# Substitutions in a minibinder against a CheY-like chemotaxis protein

The binder covered a surface of helix and loops on a CheY-like chemotaxis protein from Alphaproteobacteria, where a hydrophobic patch lay among charged, mostly acidic side chains. Every structure and outcome described here came from a model prediction, not from an experiment.

Target sequence: MPGAKGPLAGRCILIVEDEFLIAEVMEEWLSGAGAEVIGPVPSVEQALELLEKPGKALDGAVLDVNLGRGETAYPIANRLNERGVPYIFATGDVRIIDDPEHRKRVRLEKPVTRTQLLRALEMLLKTRASS

Starting sequence of the 70-residue binder: SGEEEARRARAKRLREALERLKEDLAARPPLSLKVMATRAGVAEVEALLDRGEVKEAVDLYRDVMHFYRQ

Here is the predicted structure of the unmutated complex.
């Protein structure tokens, strides 16, 4: 029996983050809260490859907006929208990127704390009623 | 084992991070002291990974990135 009785117990969550050390910390936090982490993956290409696999049931995702080389996470967000998977953005850029398609999404400003991330995911996943 | 599988996945992600860092370094002046020292650090991290010393590789990578981003 997993001892992870935290707020994300039984949830399957994707992490998309191009910085290895940040991804390591996020993975530790989510796993410690009871989640099964998918990835982490550092790029749009790898994230989309994961999302194309049949039978992969994701409950949510954490997306770094900027993935390096001018690449953004918005294509991943679009695919998650198509699949009905909720997600939040995390960004190191204090300027909010004004994109009408994603303006309403929850955004966490880096450096993100454990409490901020877990609370945001709890709220996100509760609005997705599964009762 | 699940522990060994997790270690291999971690090593794979670190190798991918090193490849991205090498690409970033290739876009910078090649003879700057910072770029040259960072490349040497990358080579050391790769050597640790080649020996299966993943924890040590992550620890060194953290130091390399700290230096690089000063």
């Amino acid at each position: 029996m997993p001892g992870a009785k935290g707020p994300l117990a039984g949830r399957c969550i994707l992490i998309v983050e191009d910085e290895f050390l940040i991804a390591e910390v996020m993975e530790e936090w989510l796993s410690g809260a009871g989640a099964e982490v998918i990835g982490p993956v550092p790029s749009v290409e790898q994230a989309l490859e994961l999302l194309e696999k049949p039978g992969k049931a994701l409950d949510g995702a954490v997306l770094d907006v900027n993935l390096g080389r001018g690449e953004t996470a918005y294509p991943i967000a679009n695919r998650l929208n198509e699949r009905g998977v909720p997600y939040i953005f995390a960004t190191g850029d204090v300027r909010i990127i004004d994109d009408p398609e994603h303006r309403k999404r929850v955004r966490l400003e880096k450096p993100v704390t454990r409490t901020q991330l877990l609370r945001a995911l709890e709220m996100l996943l509760k609005t997705r009623a599964s009762s | 084992s699940g522990e060994e599988e997790a270690r291999r996945a971690r090593a794979k992600r670190l190798r991918e991070a090193l490849e991205r860092l090498k690409e970033d370094l290739a876009a910078r002046p090649p003879l700057s002291l910072k770029v040259m020292a960072t490349r040497a650090g990358v080579a050391e991290v790769e050597a640790l990974l080649d020996r299966g010393e993943v924890k040590e590789a992550v620890d060194l990578y953290r130091d390399v990135m700290h230096f690089y981003r000063q």

In the starting design, binder residues R13, L14 and A17 of helix 1 and V58 and Y61 of helix 3 surrounded target F20, while Y61 and R62 lay against target L21. Salt bridges reached target E19, E24, E27 and R69. Each mutant was made from and compared with the current lead, initially this design. Residues not marked as the target's belong to the binder.

## R to M at position 13

R to M at position 13 probably gave a far worse binder. In helix 1, R13 had rested on target F20 and P40 and formed salt bridges with target E24 and E27. The mutant could not be placed reliably, suggesting that a wholly nonpolar side chain did not suit this partly polar site.

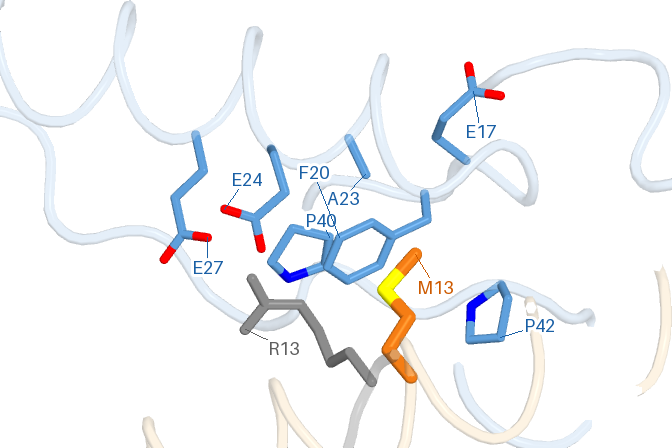
R to M at position 13 near target F20, E24, E27 and P40, with the old side chain gray, the new one orange and target residues blue. Dashes in these pictures mark polar contacts in a single prediction; the text goes by what most predictions agree on, which may be fewer bonds.

## V to H at position 58

The sequence containing V to H at position 58 was predicted to bind far more loosely. V58 had met target F20 from helix 3, and no dependable complex emerged with histidine. The larger, more polar ring presumably fitted this hydrophobic contact poorly.

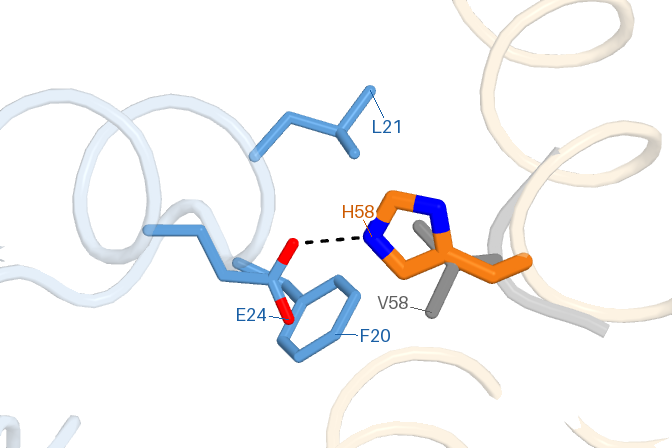
V to H at position 58, with target F20, L21 and E24.

## R to Y at position 10 and L to Y at position 14

Our model suggested that R to Y at position 10 with L to Y at position 14 severely hindered recognition. In helix 1, R10 had formed a salt bridge with target E24, and L14 had touched target F20. The mutant's placement was uncertain, and lost charge, added bulk or both could have been responsible.

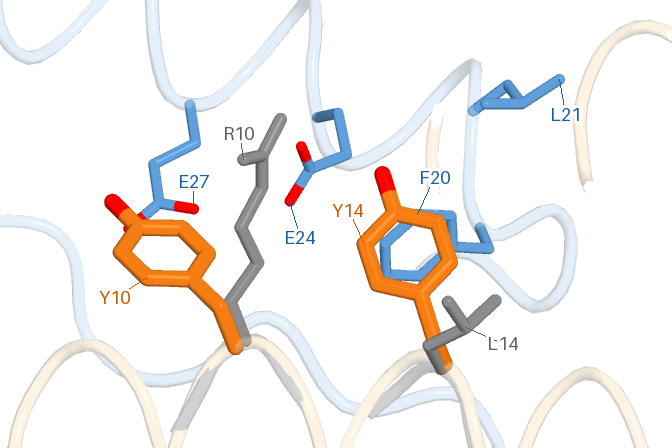
R to Y at position 10 and L to Y at position 14, laid onto the earlier design's pose near target F20 and E24.

## A to K at position 6 and E to I at position 16

A to K at position 6 with E to I at position 16 probably gave a better binder, which became the current lead. Both original helix 1 residues had made little contact. K6 now formed a salt bridge with target E27 and hydrogen-bonded to the backbone of target V37, while I16 lay against the nonpolar ring of target P42. Either substitution could have supplied the gain.

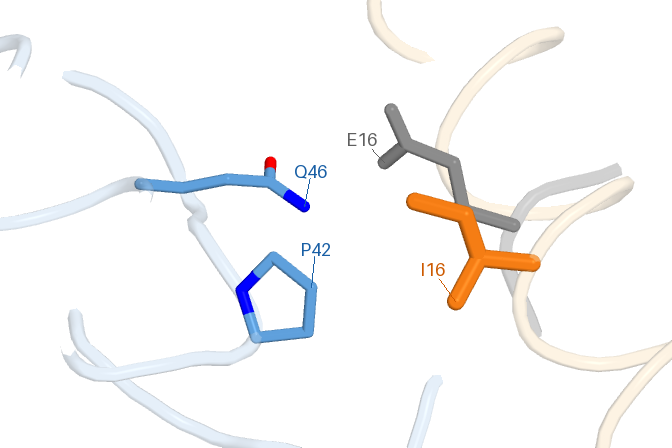
E to I at position 16, with target P42 and Q46.

## R to N at position 13

The sequence containing R to N at position 13 was predicted to bind more tightly and became the current lead. Asparagine gave up the salt bridges to target E24 and E27, but stayed against target F20 and hydrogen-bonded to the backbone of target P40. A short polar group able to reach that backbone apparently suited the site better than a long charged one.

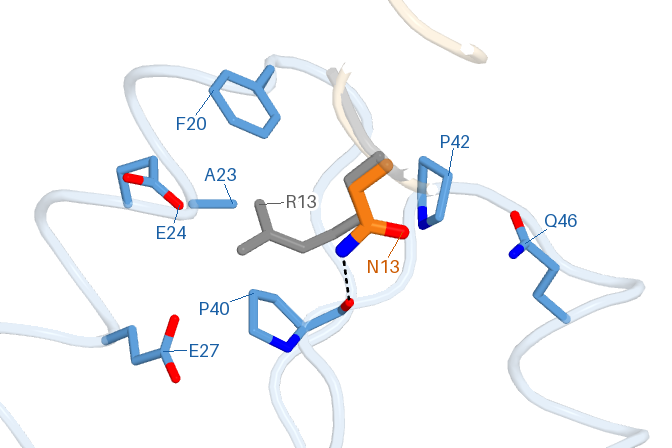
R to N at position 13, with target F20, E24, E27 and P40.

## H to M at position 66

Our model suggested that H to M at position 66 had little effect on recognition, and it was not kept. Neither side chain at this helix 3 position engaged the target consistently.

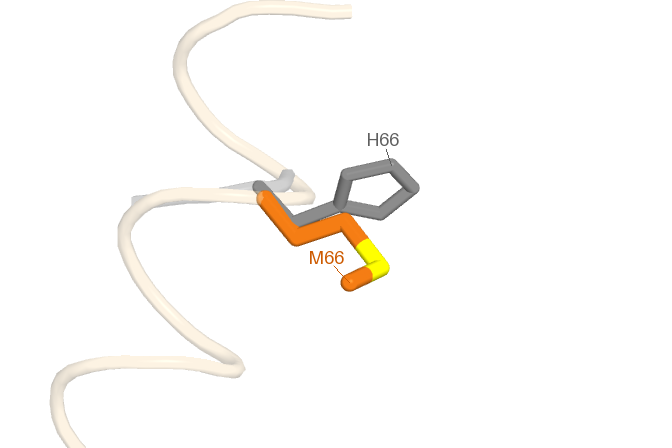
H to M at position 66, with no target residue close enough to be drawn.

## K to L at position 12 and A to L at position 17

K to L at position 12 with A to L at position 17 probably gave a far worse binder. In the current lead, these helix 1 residues only grazed target Q46 and F20, respectively. Leucine at position 17 may have crowded target F20, but the mutant had no trustworthy placement, and the substitutions were not tested separately.

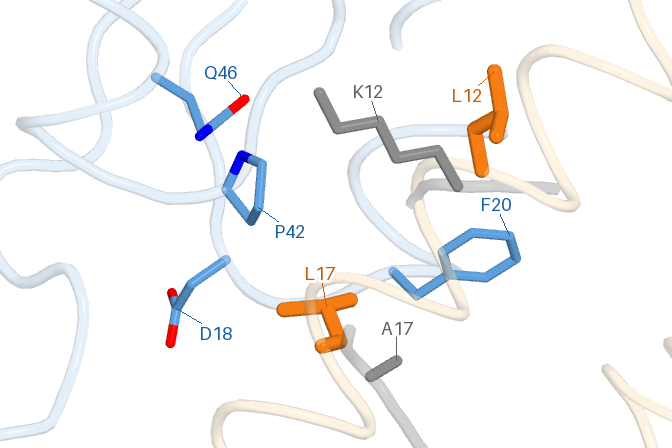
K to L at position 12 and A to L at position 17, with target F20 and Q46.

## D to K at position 24

The sequence containing D to K at position 24 was predicted to bind about as tightly and was not kept. The charge reversal in helix 1 removed a salt bridge with target R69, and binder R20 also lost contact with that arginine. These interactions seemed dispensable here.

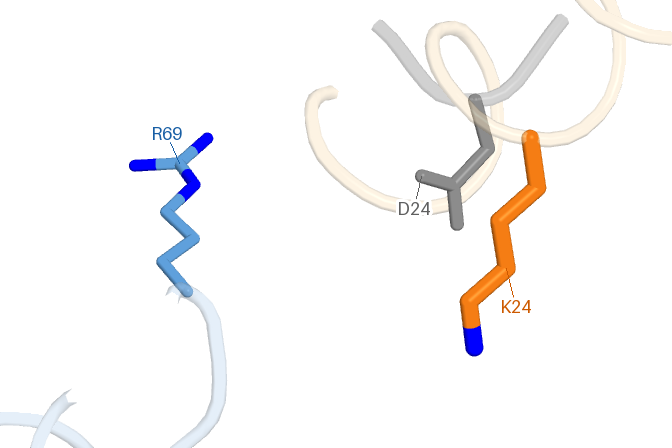
D to K at position 24, with target R69.

## K to R at position 12 and N to M at position 13

Our model suggested that K to R at position 12 with N to M at position 13 greatly hindered recognition. K12 had brushed target Q46, whereas R12 made no lasting contact. M13 touched target F20, A23, P40 and P42 but lacked asparagine's hydrogen bond. The earlier methionine result pointed to position 13, although R12 could have contributed.

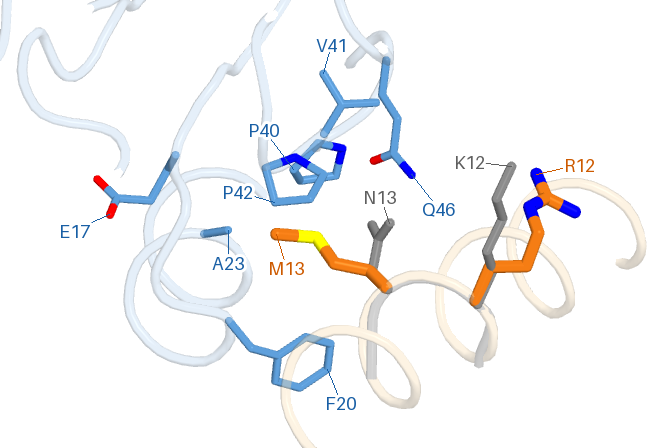
K to R at position 12 and N to M at position 13, with target F20, P40 and Q46.

## A to L at position 9

A to L at position 9 probably gave a better binder, which became the current lead. Alanine had made no stable contact from helix 1, whereas leucine reached target G39. Glycine has no side chain, so the longer leucine plausibly covered backbone surface that had been left open.

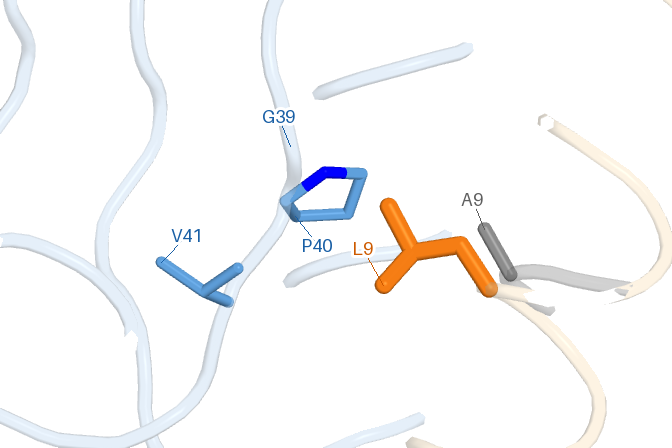
A to L at position 9, with target G39, P40 and V41.

## L to K at position 9 and R to S at position 20

The sequence containing L to K at position 9 and R to S at position 20 was predicted to bind far more loosely. K9 touched target G39 and P40, formed a salt bridge with target E27 and hydrogen-bonded to the target G39 backbone. However, K6 lost its hydrogen bonds to target V37 and G39, and S20, further along helix 1, lacked arginine's contact with target R69. The lysines may have competed for one site, but the serine could also have been costly.

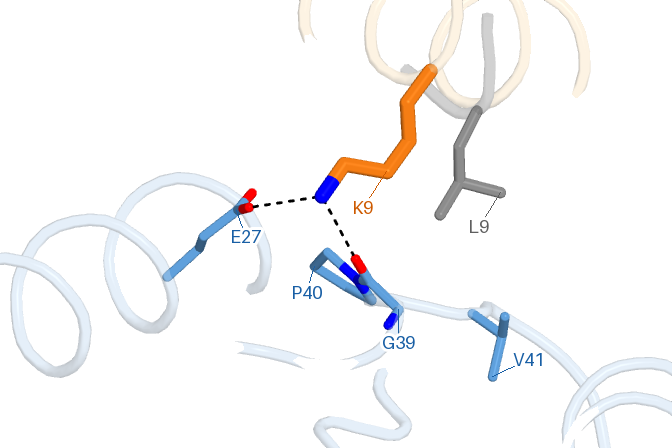
L to K at position 9, with target E27, G39 and P40.

## R to K at position 20

Our model suggested that R to K at position 20 left recognition essentially unchanged, so arginine stayed. R20 had lain against target R69 despite their like charges, whereas lysine hydrogen-bonded to the backbone of target D18. Either long, basic side chain appeared acceptable.

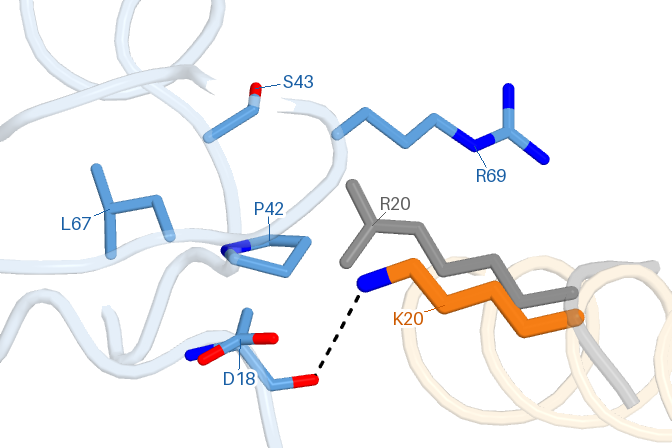
R to K at position 20, with target D18 and R69.

## R to L at position 20

R to L at position 20 probably gave a worse binder. Leucine kept the contact with target R69 without the like charge, and R10 gained contact with target F20, so the contacts did not explain the decline. Comparison with lysine suggested that length or a charged tip mattered near target D18.

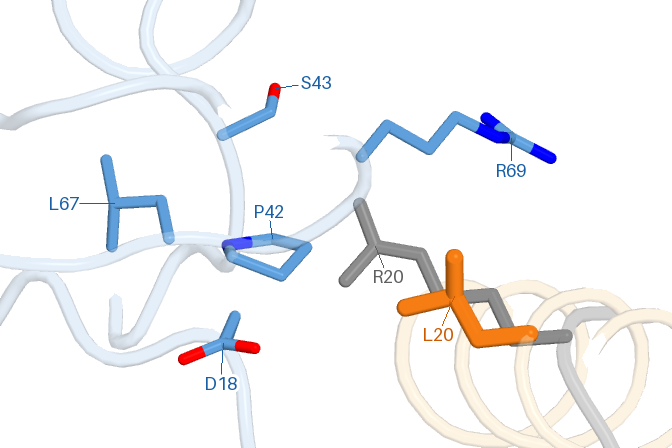
R to L at position 20, with target D18, L67 and R69.

## A to R at position 27

The sequence containing A to R at position 27 was expected to bind with similar tightness and was not carried forward. Neither residue at this helix 1 position held a contact with the target. R20 gained a salt bridge with target D18, without evident benefit.

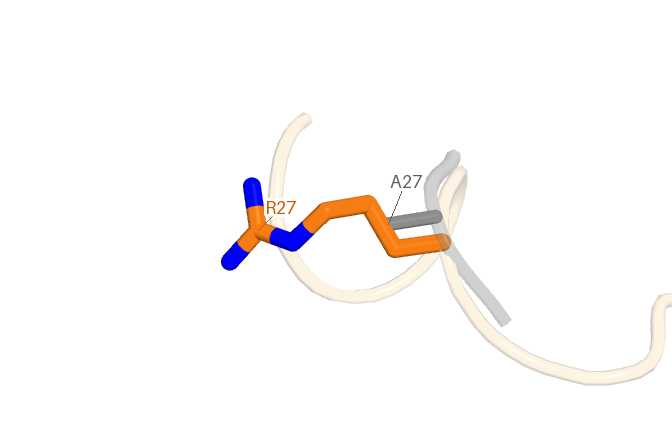
A to R at position 27, with no target residue near enough to be drawn.

## K to I at position 6

Our model suggested that K to I at position 6 hindered recognition. Lysine had paired with target E27 and hydrogen-bonded to the backbone of target V37 and G39. Isoleucine, lacking the charged amine, found no regular partner, which implied that K6 contributed in its own right.

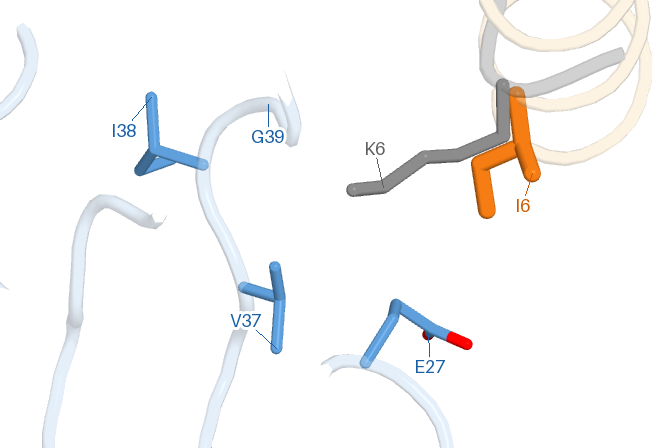
K to I at position 6, with target E27, V37 and G39.

## L to Y at position 14

L to Y at position 14 probably gave a far worse binder. Leucine had touched only target F20, whereas tyrosine contacted target F20, L21 and E24 and added hydrogen bonds. However, A17, V58 and Y61 all lost contact with target F20. The bulky ring apparently disrupted the surrounding hydrophobic cluster, which may also have happened in the earlier double tyrosine mutant.

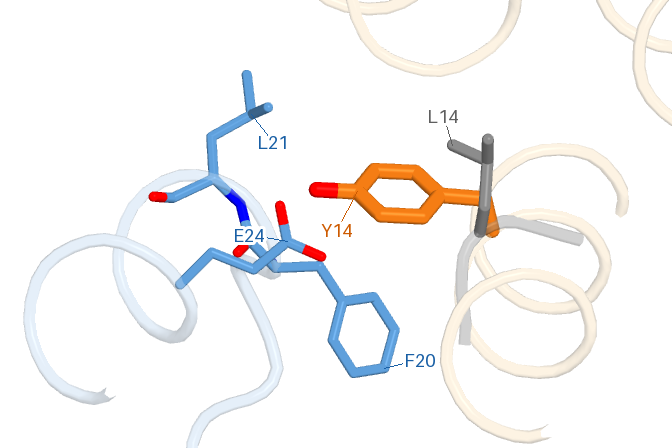
L to Y at position 14, with target F20, L21 and E24.

## N to H at position 13

The sequence containing N to H at position 13 was predicted to bind more loosely. Histidine touched target F20 and P42 and hydrogen-bonded to the backbone of target D18 instead of target P40. R10 and R20 gained contacts, but A17 lost its contact with target F20, suggesting that the larger ring disturbed the local fit.

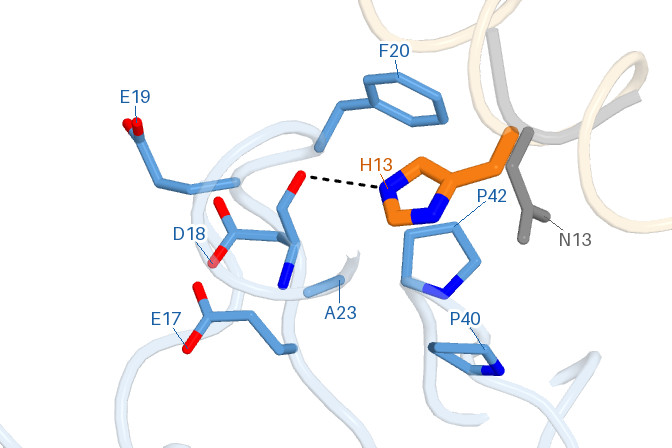
N to H at position 13, with target D18, F20, P40 and P42.

## N to R at position 13

Our model suggested that N to R at position 13 hindered recognition, so asparagine stayed. The reversion restored the salt bridge with target E24, while R10 reached target F20 and R20 paired with target D18. These gains apparently did not offset losing the hydrogen bond to the target P40 backbone, which only asparagine had made among the residues tried here.

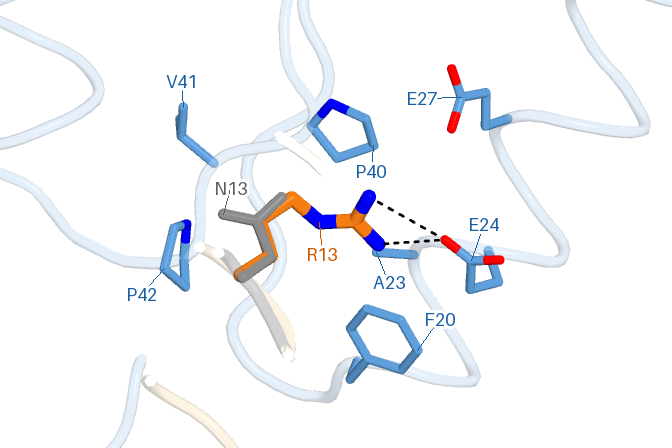
N to R at position 13, with target F20, E24 and P40.

## The final design and what the predictions favored

The best design carried A to K at position 6, A to L at position 9, R to N at position 13 and E to I at position 16. It was predicted to bind far better than the start, with a confidently modelled interface.

Final sequence: SGEEEKRRLRAKNLRIALERLKEDLAARPPLSLKVMATRAGVAEVEALLDRGEVKEAVDLYRDVMHFYRQ

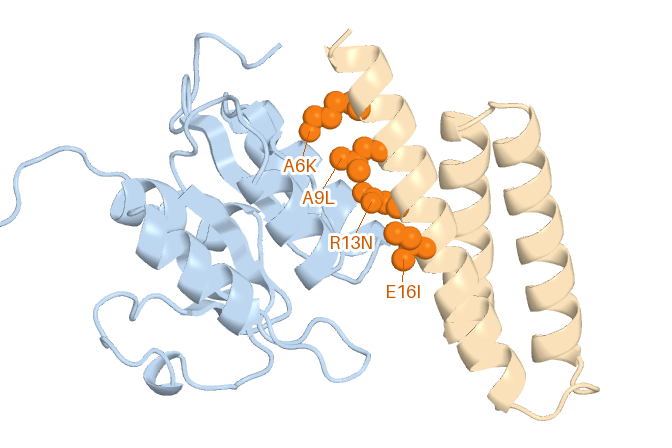
The final complex, with the target pale blue, the binder pale orange and side chains that differ from the start as orange spheres.

The predictions favored a close hydrophobic fit around target F20, supplied by L14, A17, V58 and Y61, with Y61, R62 and M65 covering target L21. Along the target stretch from V37 to P42, they favored lysine at position 6 for its salt bridge and backbone hydrogen bonds, leucine at position 9 over target G39, and compact, polar asparagine at position 13. Isoleucine at position 16 covered target P42, although it was never tested alone. Around this core, R10 paired with target E24, E23 with target R69, and binder R69 with target E19, while position 20 did best with arginine or lysine.

The substitutions tried at positions 24, 27 and 66 mattered little. The predictions disfavored tyrosine at position 14 and histidine at position 58, both beside target F20, as well as nonpolar replacements at positions 6, 13 and 20. Extra contacts did not help when they came at the expense of the cluster around target F20 or the hydrogen bonds to the target backbone.